Antibody Fv variants against a Tistrella PqqD family protein

The target, a PqqD family protein from Tistrella: MPITPETTVTRNDDLMIAEIDGEVVLMHVDKGNYYGLDQIGSDIWERMAGPVSVADLHAALVADYEGDAEEIRADLMELLERMAEHDLVRVAA

The starting Fv: VH: QVQLVQSGAEVKKPGASVKVSCKAFGYSITFYSIHWVRQAPGQGLEWVGWIRPNNGDTNYAQKFQGRVTMTRDTSISTAYMELSRLRSDDTAVYYCARQAMLEFALDIWGQGTMVTVSS VL: DIQMTQSPSSVSASVGDRVTIACRASESILMLLNWYQQRPGKAPQLLIYAANNLESGVPSRFSGSGSGTDFTLTINSLQPEDFATYYCQQAIRDPVTFGGGTKLEIK

Modelled complex:
């Protein structure tokens, strides 16, 4: 399912979540895989504590981070696509 | 289209300093840590440190503490590594590499900058 | 510091062979282990991330496995372009450390 600005993103509820040195580590229980998020990825993860649209998430990042808004959007989309690929987040229209 | 482009090769004498640049194209450097990794001729990879371009935070390998400084200029999407008090065993190719937000993998590498230190 | 030990340091193999490369961490790194391929004269390139996930564009003949301290990179049906040096790298904590590398040579 393609991710668009209107897409709502939610965390997969079945993950085990831990922190190592302030950075989030996710375990996908069914797959038995571990995934680490760096400082910025962990911040984005925390902003998805509840369901959030891609547009709202992007606007929040533009408000809080320096950088070109279009580049921020592209970087966010790449992360979300990779996370959806690994079933770390779920997407809905 | 996402790439890191480094400055050209350097020849230095012992005791000098070198400053290598790493310019990012096609993404926002503030979102990704930049690592510096070096490789002496015929040897393996050795981590030098990282910088977080969003705030300038750094972490250096212990052997380089006091000799390395990593900086950035976000207005031109460029990270820098400066190594001072050069010795002949600092001769190496120096790479910059972007750390992915997921998995901490170094997913994009610069082409490398050869630094030769000889008397 | 987490020490990463690769074996063998070099291996000779023929096109079509199956090759395995081992990487051992001095303490558990969960699955936060990355593999890089470095062709002669080139920068390293990410091959596998988080122990067993292929980076985009990497051929399916490459696979990774392992967790905890013991990891393996496997190349099924070796091709001429796979002649390179392979490095593992732990990603769980600073300082970042790499294995010593495994040079794969075509005999």
């Amino acid at each position: 399912m393609p991710i668009t600005p209107e897409t709502t993103v939610t965390r997969n509820d079945d993950l085990m979540i831990a922190e190592i040195d302030g950075e989030v580590v996710l375990m996908h229980v069914d797959k038995g895989n571990y995934y680490g998020l760096d400082q910025i990825g962990s911040d984005i993860w925390e902003r998805m504590a509840g369901p959030v649209s891609v547009a709202d998430l992007h606007a929040a990042l533009v408000a809080d981070y320096e950088g070109d808004a279009e580049e921020i959007r592209a970087d966010l989309m790449e992360l979300l696509e990779r996370m959806a690929e690994h079933d770390l987040v779920r997407v809905a229209a | 289209q996402v790439q890191l482009v480094q400055s050209g090769a350097e020849v230095k004498k012992p005791g000098a300093s070198v400053k290598v640049s790493c310019k990012a194209f096609g993404y926002s450097i503030t979102f990704y840590s930049i690592h510096w990794v070096r490789q002496a001729p015929g040897q393996g990879l050795e981590w030098v440190g990282w910088i977080r371009p969003n705030n300038g935070d750094t972490n250096y390998a212990q052997k380089f503490q006091g000799r390395v400084t990593m900086t950035r200029d976000t207005s031109i999407s460029t990270a820098y590594m400066e190594l001072s008090r050069l010795r002949s065993d600092d001769t190496a190719v120096y790479y910059c590499a972007r750390q992915a937000m997921l998995e901490f993998a170094l997913d994009i590498w610069g082409q490398g900058t050869m630094v030769t230190v000889s008397s | 510091d987490i020490q990463m030990t690769q074996s063998p340091s070099s291996v000779s193999a023929s096109v079509g062979d199956r090759v395995t490369i081992a990487c051992r961490a001095s303490e558990s790194i969960l699955m936060l282990l990355n593999w890089y391929q470095q062709r002669p004269g080139k920068a390293p390139q990410l091959l596998i991330y988080a122990a067993n996930n292929l980076e985009s564009g990497v051929p399916s003949r490459f696979s990774g496995s392992g967790s905890g301290t013991d990891f393996t990179l496997t190349i099924n049906s070796l091709q001429p372009e796979d002649f390179a040096t392979y490095y593992c790298q732990q990603a769980i904590r600073d300082p970042v450390t790499f294995g010593g590398g495994t040079k794969l040579e075509i005999k």

In the starting model, CDR-H3 lay along the target's Y35 to D38 stretch, pairing backbone to backbone with G36 and D38. CDR-H1 covered a mostly helical patch where Y65 and I72 sat among the acidic E66, E71 and D75. The light chain reached strand residues I20, N33 and Y34, along with helical R82 and H86.

Binder residues carry a VH or VL prefix, unprefixed residues belong to the target, and numbering is sequential along each chain. All structures and outcomes came from computational prediction, with nothing measured at the bench. The reference is the best design at each point, initially the starting Fv.

Design 1. VH Y32E was predicted to weaken binding. The CDR-H1 tyrosine had rested against D75, whereas the glutamate brought a negative charge close to both D75 and E78. VH R98 gained a salt bridge to E78, but VH T30 lost its hydrogen bond to the E66 backbone. Repulsion and lost aromatic packing probably outweighed the gains, and the starting Fv remained the reference.

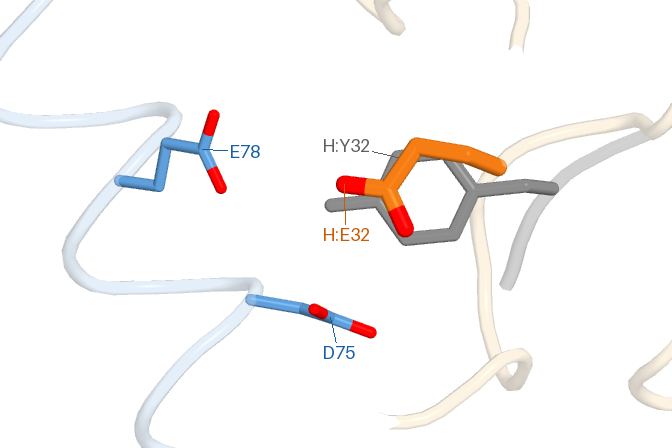
VH Y32E beside target D75 and E78, with the old side chain in gray, the new one in orange and target residues in blue. Only one of the repeated predictions is pictured each time, with dashes for its possible hydrogen bonds; a bond that most other predictions lack is treated as absent in the text.

Design 2. VH F104K was predicted to stabilize the complex greatly. In CDR-H3, the lysine kept the phenylalanine's packing against G36, L37 and D38 and added a salt bridge to E23. Its methylenes could apparently stand in for the ring while its amine reached the carboxylate. Elsewhere, VH Q99 gained a hydrogen bond to D38, VH F31 met I44 and VH N54 met Y65. This became the reference.

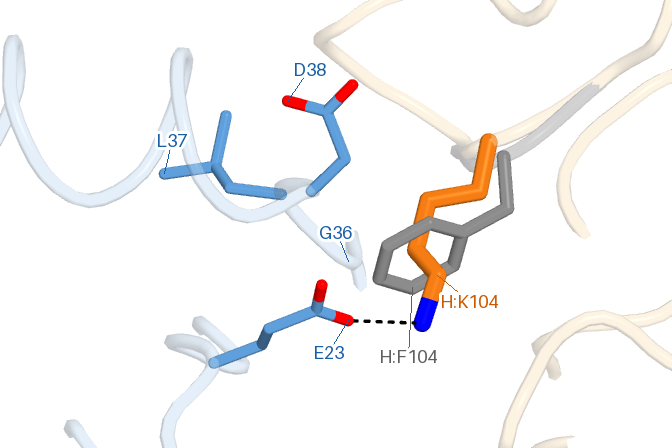
VH F104K with target E23, G36, L37 and D38.

Design 3. With VH N54Q, predicted binding was essentially unchanged. The longer CDR-H2 amide still lay against Y65 and now reached I40 too, while the hydrogen bond from VH Q99 to D38 disappeared. These differences may have been minor or may have cancelled, and the asparagine stayed.

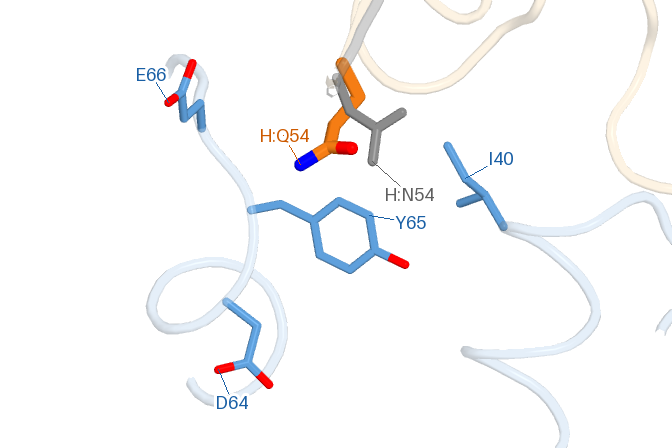
VH N54Q near target I40, D64, Y65 and E66.

Design 4. VH M101F+K104L was predicted to bind far worse than the reference. The phenylalanine preserved the backbone hydrogen bond to D38 and contact with G41 and L79, but lost the methionine's packing against D38 and I40. The leucine covered the same three residues as the lysine without the salt bridge to E23. The backbone bond to G36 also shifted from VH E103 to VH L102. Either mutation could have contributed, and neither was kept.

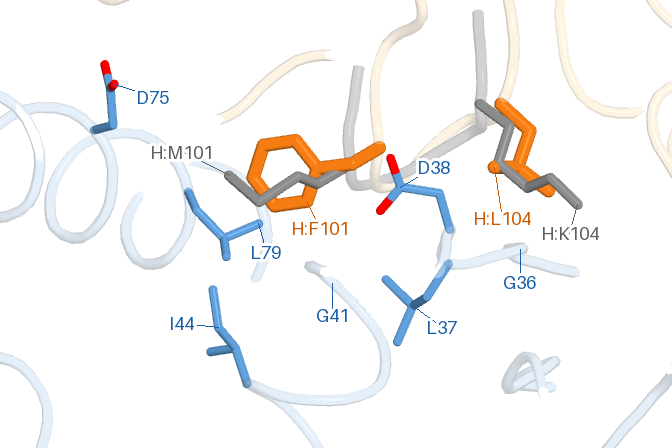
VH M101F+K104L among target G36, L37, D38, G41 and L79.

Design 5. VH M101Y was predicted to destabilize the complex severely and was dropped. The tyrosine retained the backbone bond to D38 and contact with I40, G41 and L79, losing only the packing against D38. So small a difference hardly explains the size of the effect. A rigid ring may fit beside the helix at G41 less well than flexible methionine, which would also be consistent with design 4.

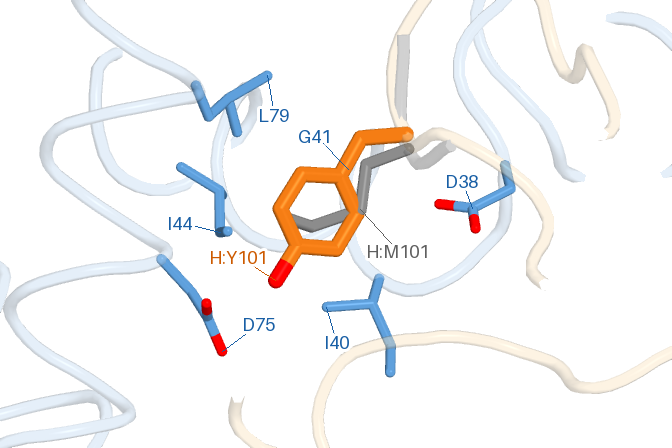
VH M101Y with target D38, I40, G41 and L79.

Design 6. VH S28A+F31L was predicted to strengthen binding. In CDR-H1, the alanine kept the serine's contact with E71 and its backbone hydrogen bond to D75, and added packing against I72. The leucine held on to Y65, I72 and D75 but gave up the ring's contacts with I40, I44 and L61. Two compact nonpolar side chains may have settled more comfortably around I72, although their contributions could not be separated. Both were carried into the new reference.

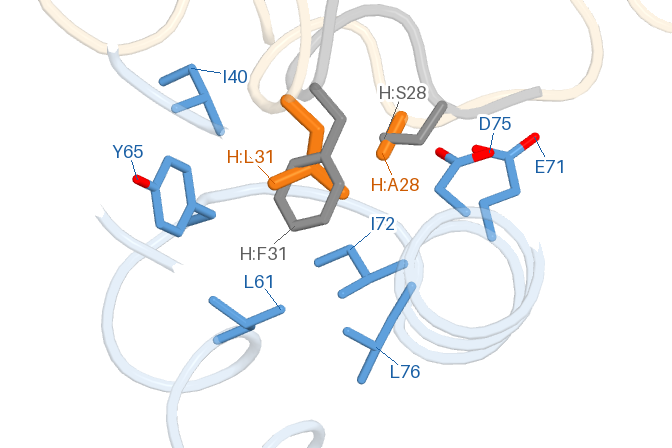
VH S28A+F31L with target I40, L61, Y65, E71, I72 and D75.

Design 7. VL I92V made no appreciable difference to predicted binding. Both isoleucine and valine at this CDR-L3 position leaned on I20, suggesting that the shorter branched side chain was enough for this hydrophobic contact. The reference kept isoleucine.

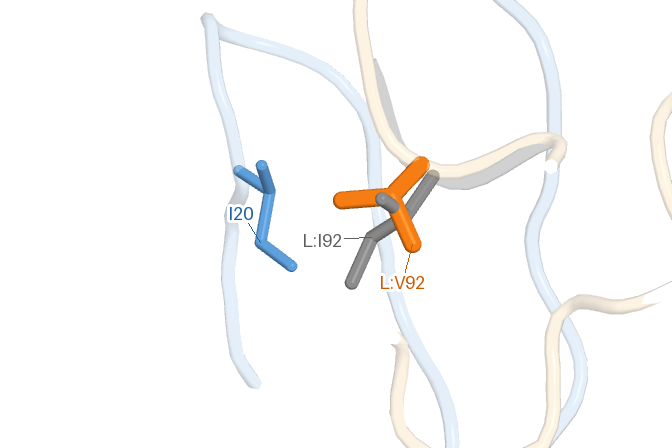
VL I92V next to target I20.

Design 8. VH E103Y left the Fv about as likely to bind, by the model. Like the glutamate, the tyrosine lay against Y35 and paired its backbone with G36. It also stacked up against H86 and hydrogen-bonded to it, while VL Y49 lost contact with R82. The added side-chain interactions brought no net benefit, and the mutation was not retained.

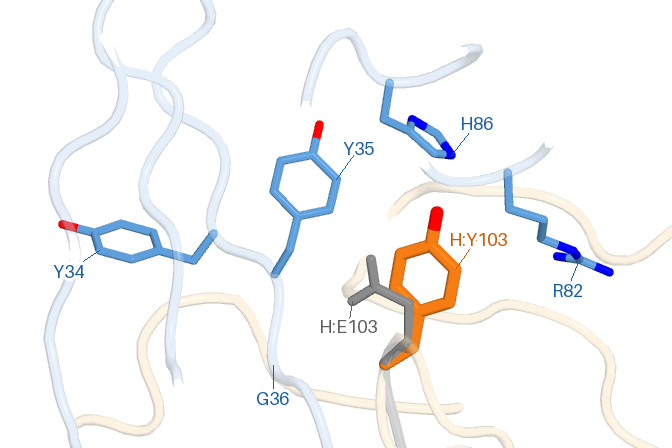
VH E103Y with target Y34, Y35, G36, R82 and H86.

Design 9. VH N55S was predicted to be neutral. Neither side chain at this CDR-H2 position made a persistent contact with the target. The neighbouring VH N54 picked up hydrogen bonds to the backbones of D64 and E66, but these did not translate into an advantage, so the reference stood.

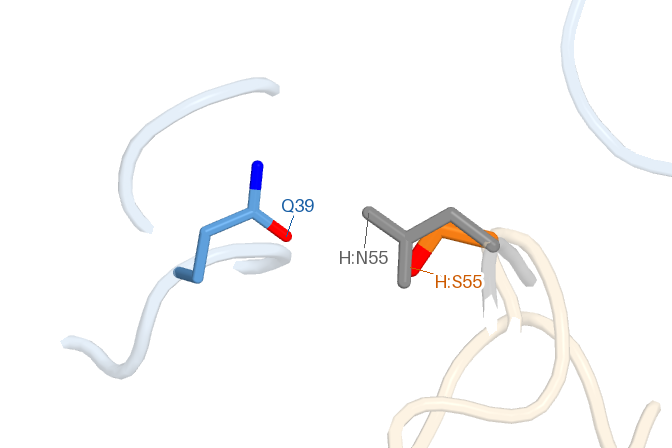
VH N55S and target Q39.

Design 10. The Fv carrying VH L31V was predicted to bind worse. Valine still touched Y65 and D75 but no longer reached I72. Being a carbon shorter and branched closer to the backbone, it probably left this hydrophobic spot underfilled. Leucine was kept.

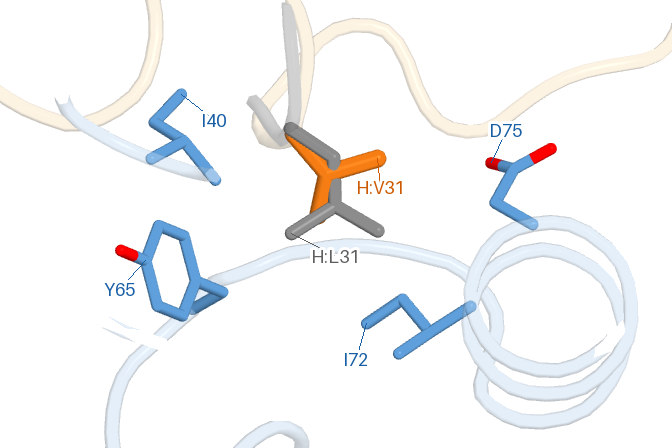
VH L31V facing target I40, Y65, I72 and D75.

Design 11. VH G26I+L31Y made the Fv much less likely to bind, by the model. The glycine had only grazed E71, and the isoleucine found no lasting partner. The tyrosine kept the leucine's contacts, adding I40 and a hydrogen bond to the E66 backbone, but VH A28 came away from I72 and VH Q99 lost its bond to D38. The bulky ring may have displaced CDR-H1, or the loop may have needed its glycine; the pair could not distinguish these explanations. Both were discarded.

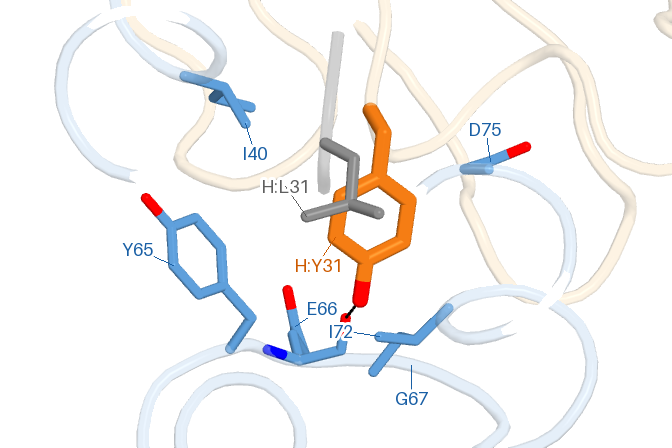
VH L31Y with target I40, Y65, E66, I72 and D75.

Design 12. VL R93I neither strengthened nor weakened predicted binding to any real extent. Arginine and isoleucine alike only brushed I20 and D21 from CDR-L3. The arginine had formed no salt bridge with D21, which may be why its charge was dispensable. The reference was unchanged.

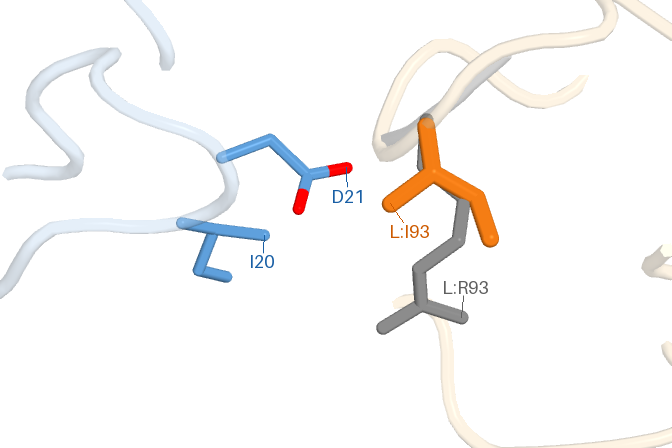
VL R93I near target I20 and D21.

Design 13. After VL E55D, the modelled complex was about as stable as before. The CDR-L2 glutamate had formed a salt bridge with R82, and the shorter aspartate no longer engaged the target consistently. That ion pair seemingly contributed little, as is common when water competes for surface charges. Glutamate remained in the reference.

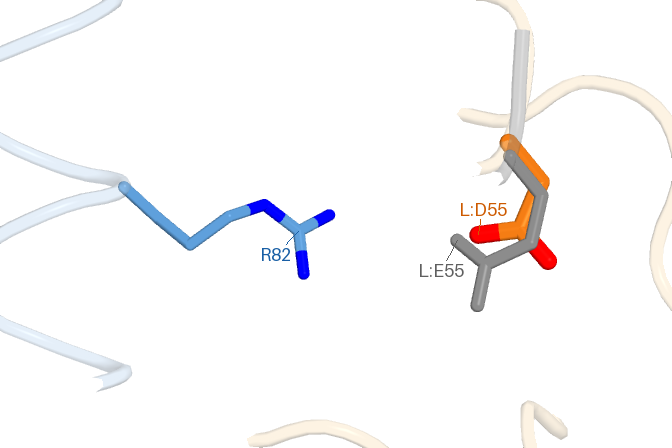
VL E55D and target R82.

Design 14. VH E103G was predicted to stabilize the complex. Glycine gave up the packing against Y35 but kept the backbone hydrogen bond to G36. The VH Q99 bond to D38 and the VL Y49 contact with R82 were also lost, so the contacts alone do not account for the gain. Nor does simple removal of charge, since tyrosine here had made no difference. Glycine's backbone freedom may have let CDR-H3 lie against the strand with less strain. This design became the reference.

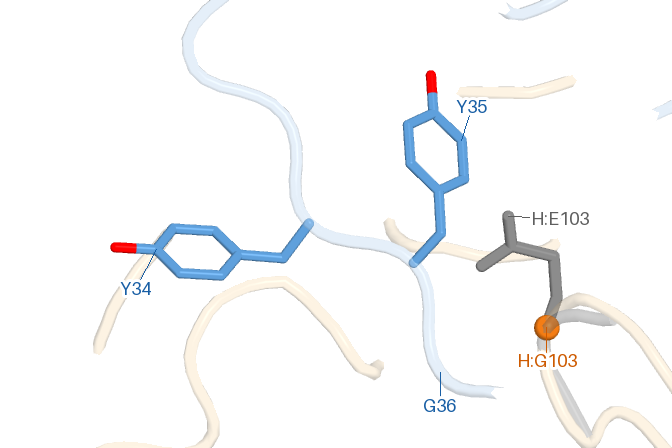
VH E103G alongside target Y34, Y35 and G36.

Design 15. VH Y27N was predicted to bind about as well as the reference. Both residues made only glancing contact with E71 and D75, so this CDR-H1 ring appeared to offer the target little. The mutation was not adopted.

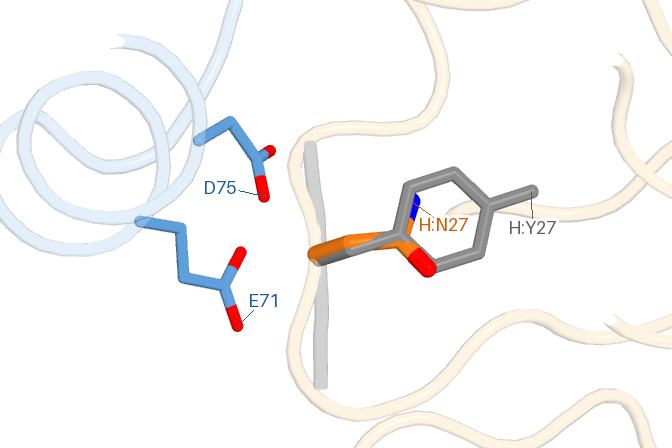
VH Y27N near target E71 and D75.

The best design overall was design 14, which carried VH S28A+F31L+E103G+F104K with an unaltered VL. It was predicted to bind far better than the starting Fv, and its interface was modelled with confidence.

Its sequence: VH: QVQLVQSGAEVKKPGASVKVSCKAFGYAITLYSIHWVRQAPGQGLEWVGWIRPNNGDTNYAQKFQGRVTMTRDTSISTAYMELSRLRSDDTAVYYCARQAMLGKALDIWGQGTMVTVSS VL: DIQMTQSPSSVSASVGDRVTIACRASESILMLLNWYQQRPGKAPQLLIYAANNLESGVPSRFSGSGSGTDFTLTINSLQPEDFATYYCQQAIRDPVTFGGGTKLEIK

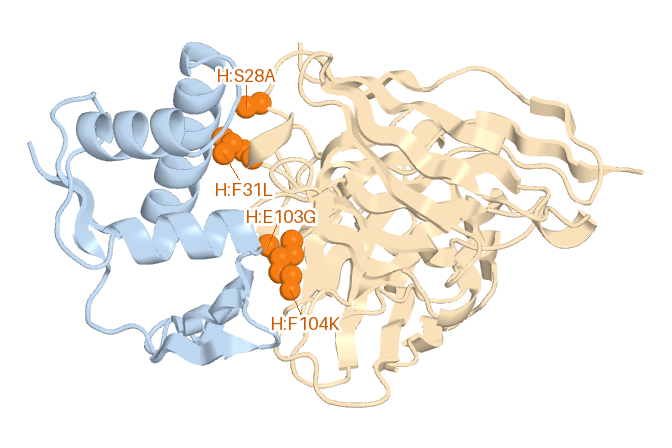
The whole final complex, with the target in pale blue, the binder in pale orange and the side chains that differ from the start as orange spheres.

For this target, the predictions favor a CDR-H3 that pairs its backbone with G36 and D38. They prefer methionine over an aromatic ring at VH 101, glycine at VH 103, and at VH 104 a lysine that both covers the strand and reaches E23. VH L102 sat against Y35, L37, R82, M83 and L88, though it was never varied. In CDR-H1 they favor alanine at VH 28 together with leucine at VH 31 around I72, and tyrosine over glutamate at VH 32. The substitutions tried at VH 27, 54 and 55 and at VL 55, 92 and 93 were tolerated without benefit. By the model, the things to avoid are an acid facing D75 and E78, a ring at VH 101, a side chain at VH 31 too short to reach I72, and the combination of added bulk at VH 26 and VH 31.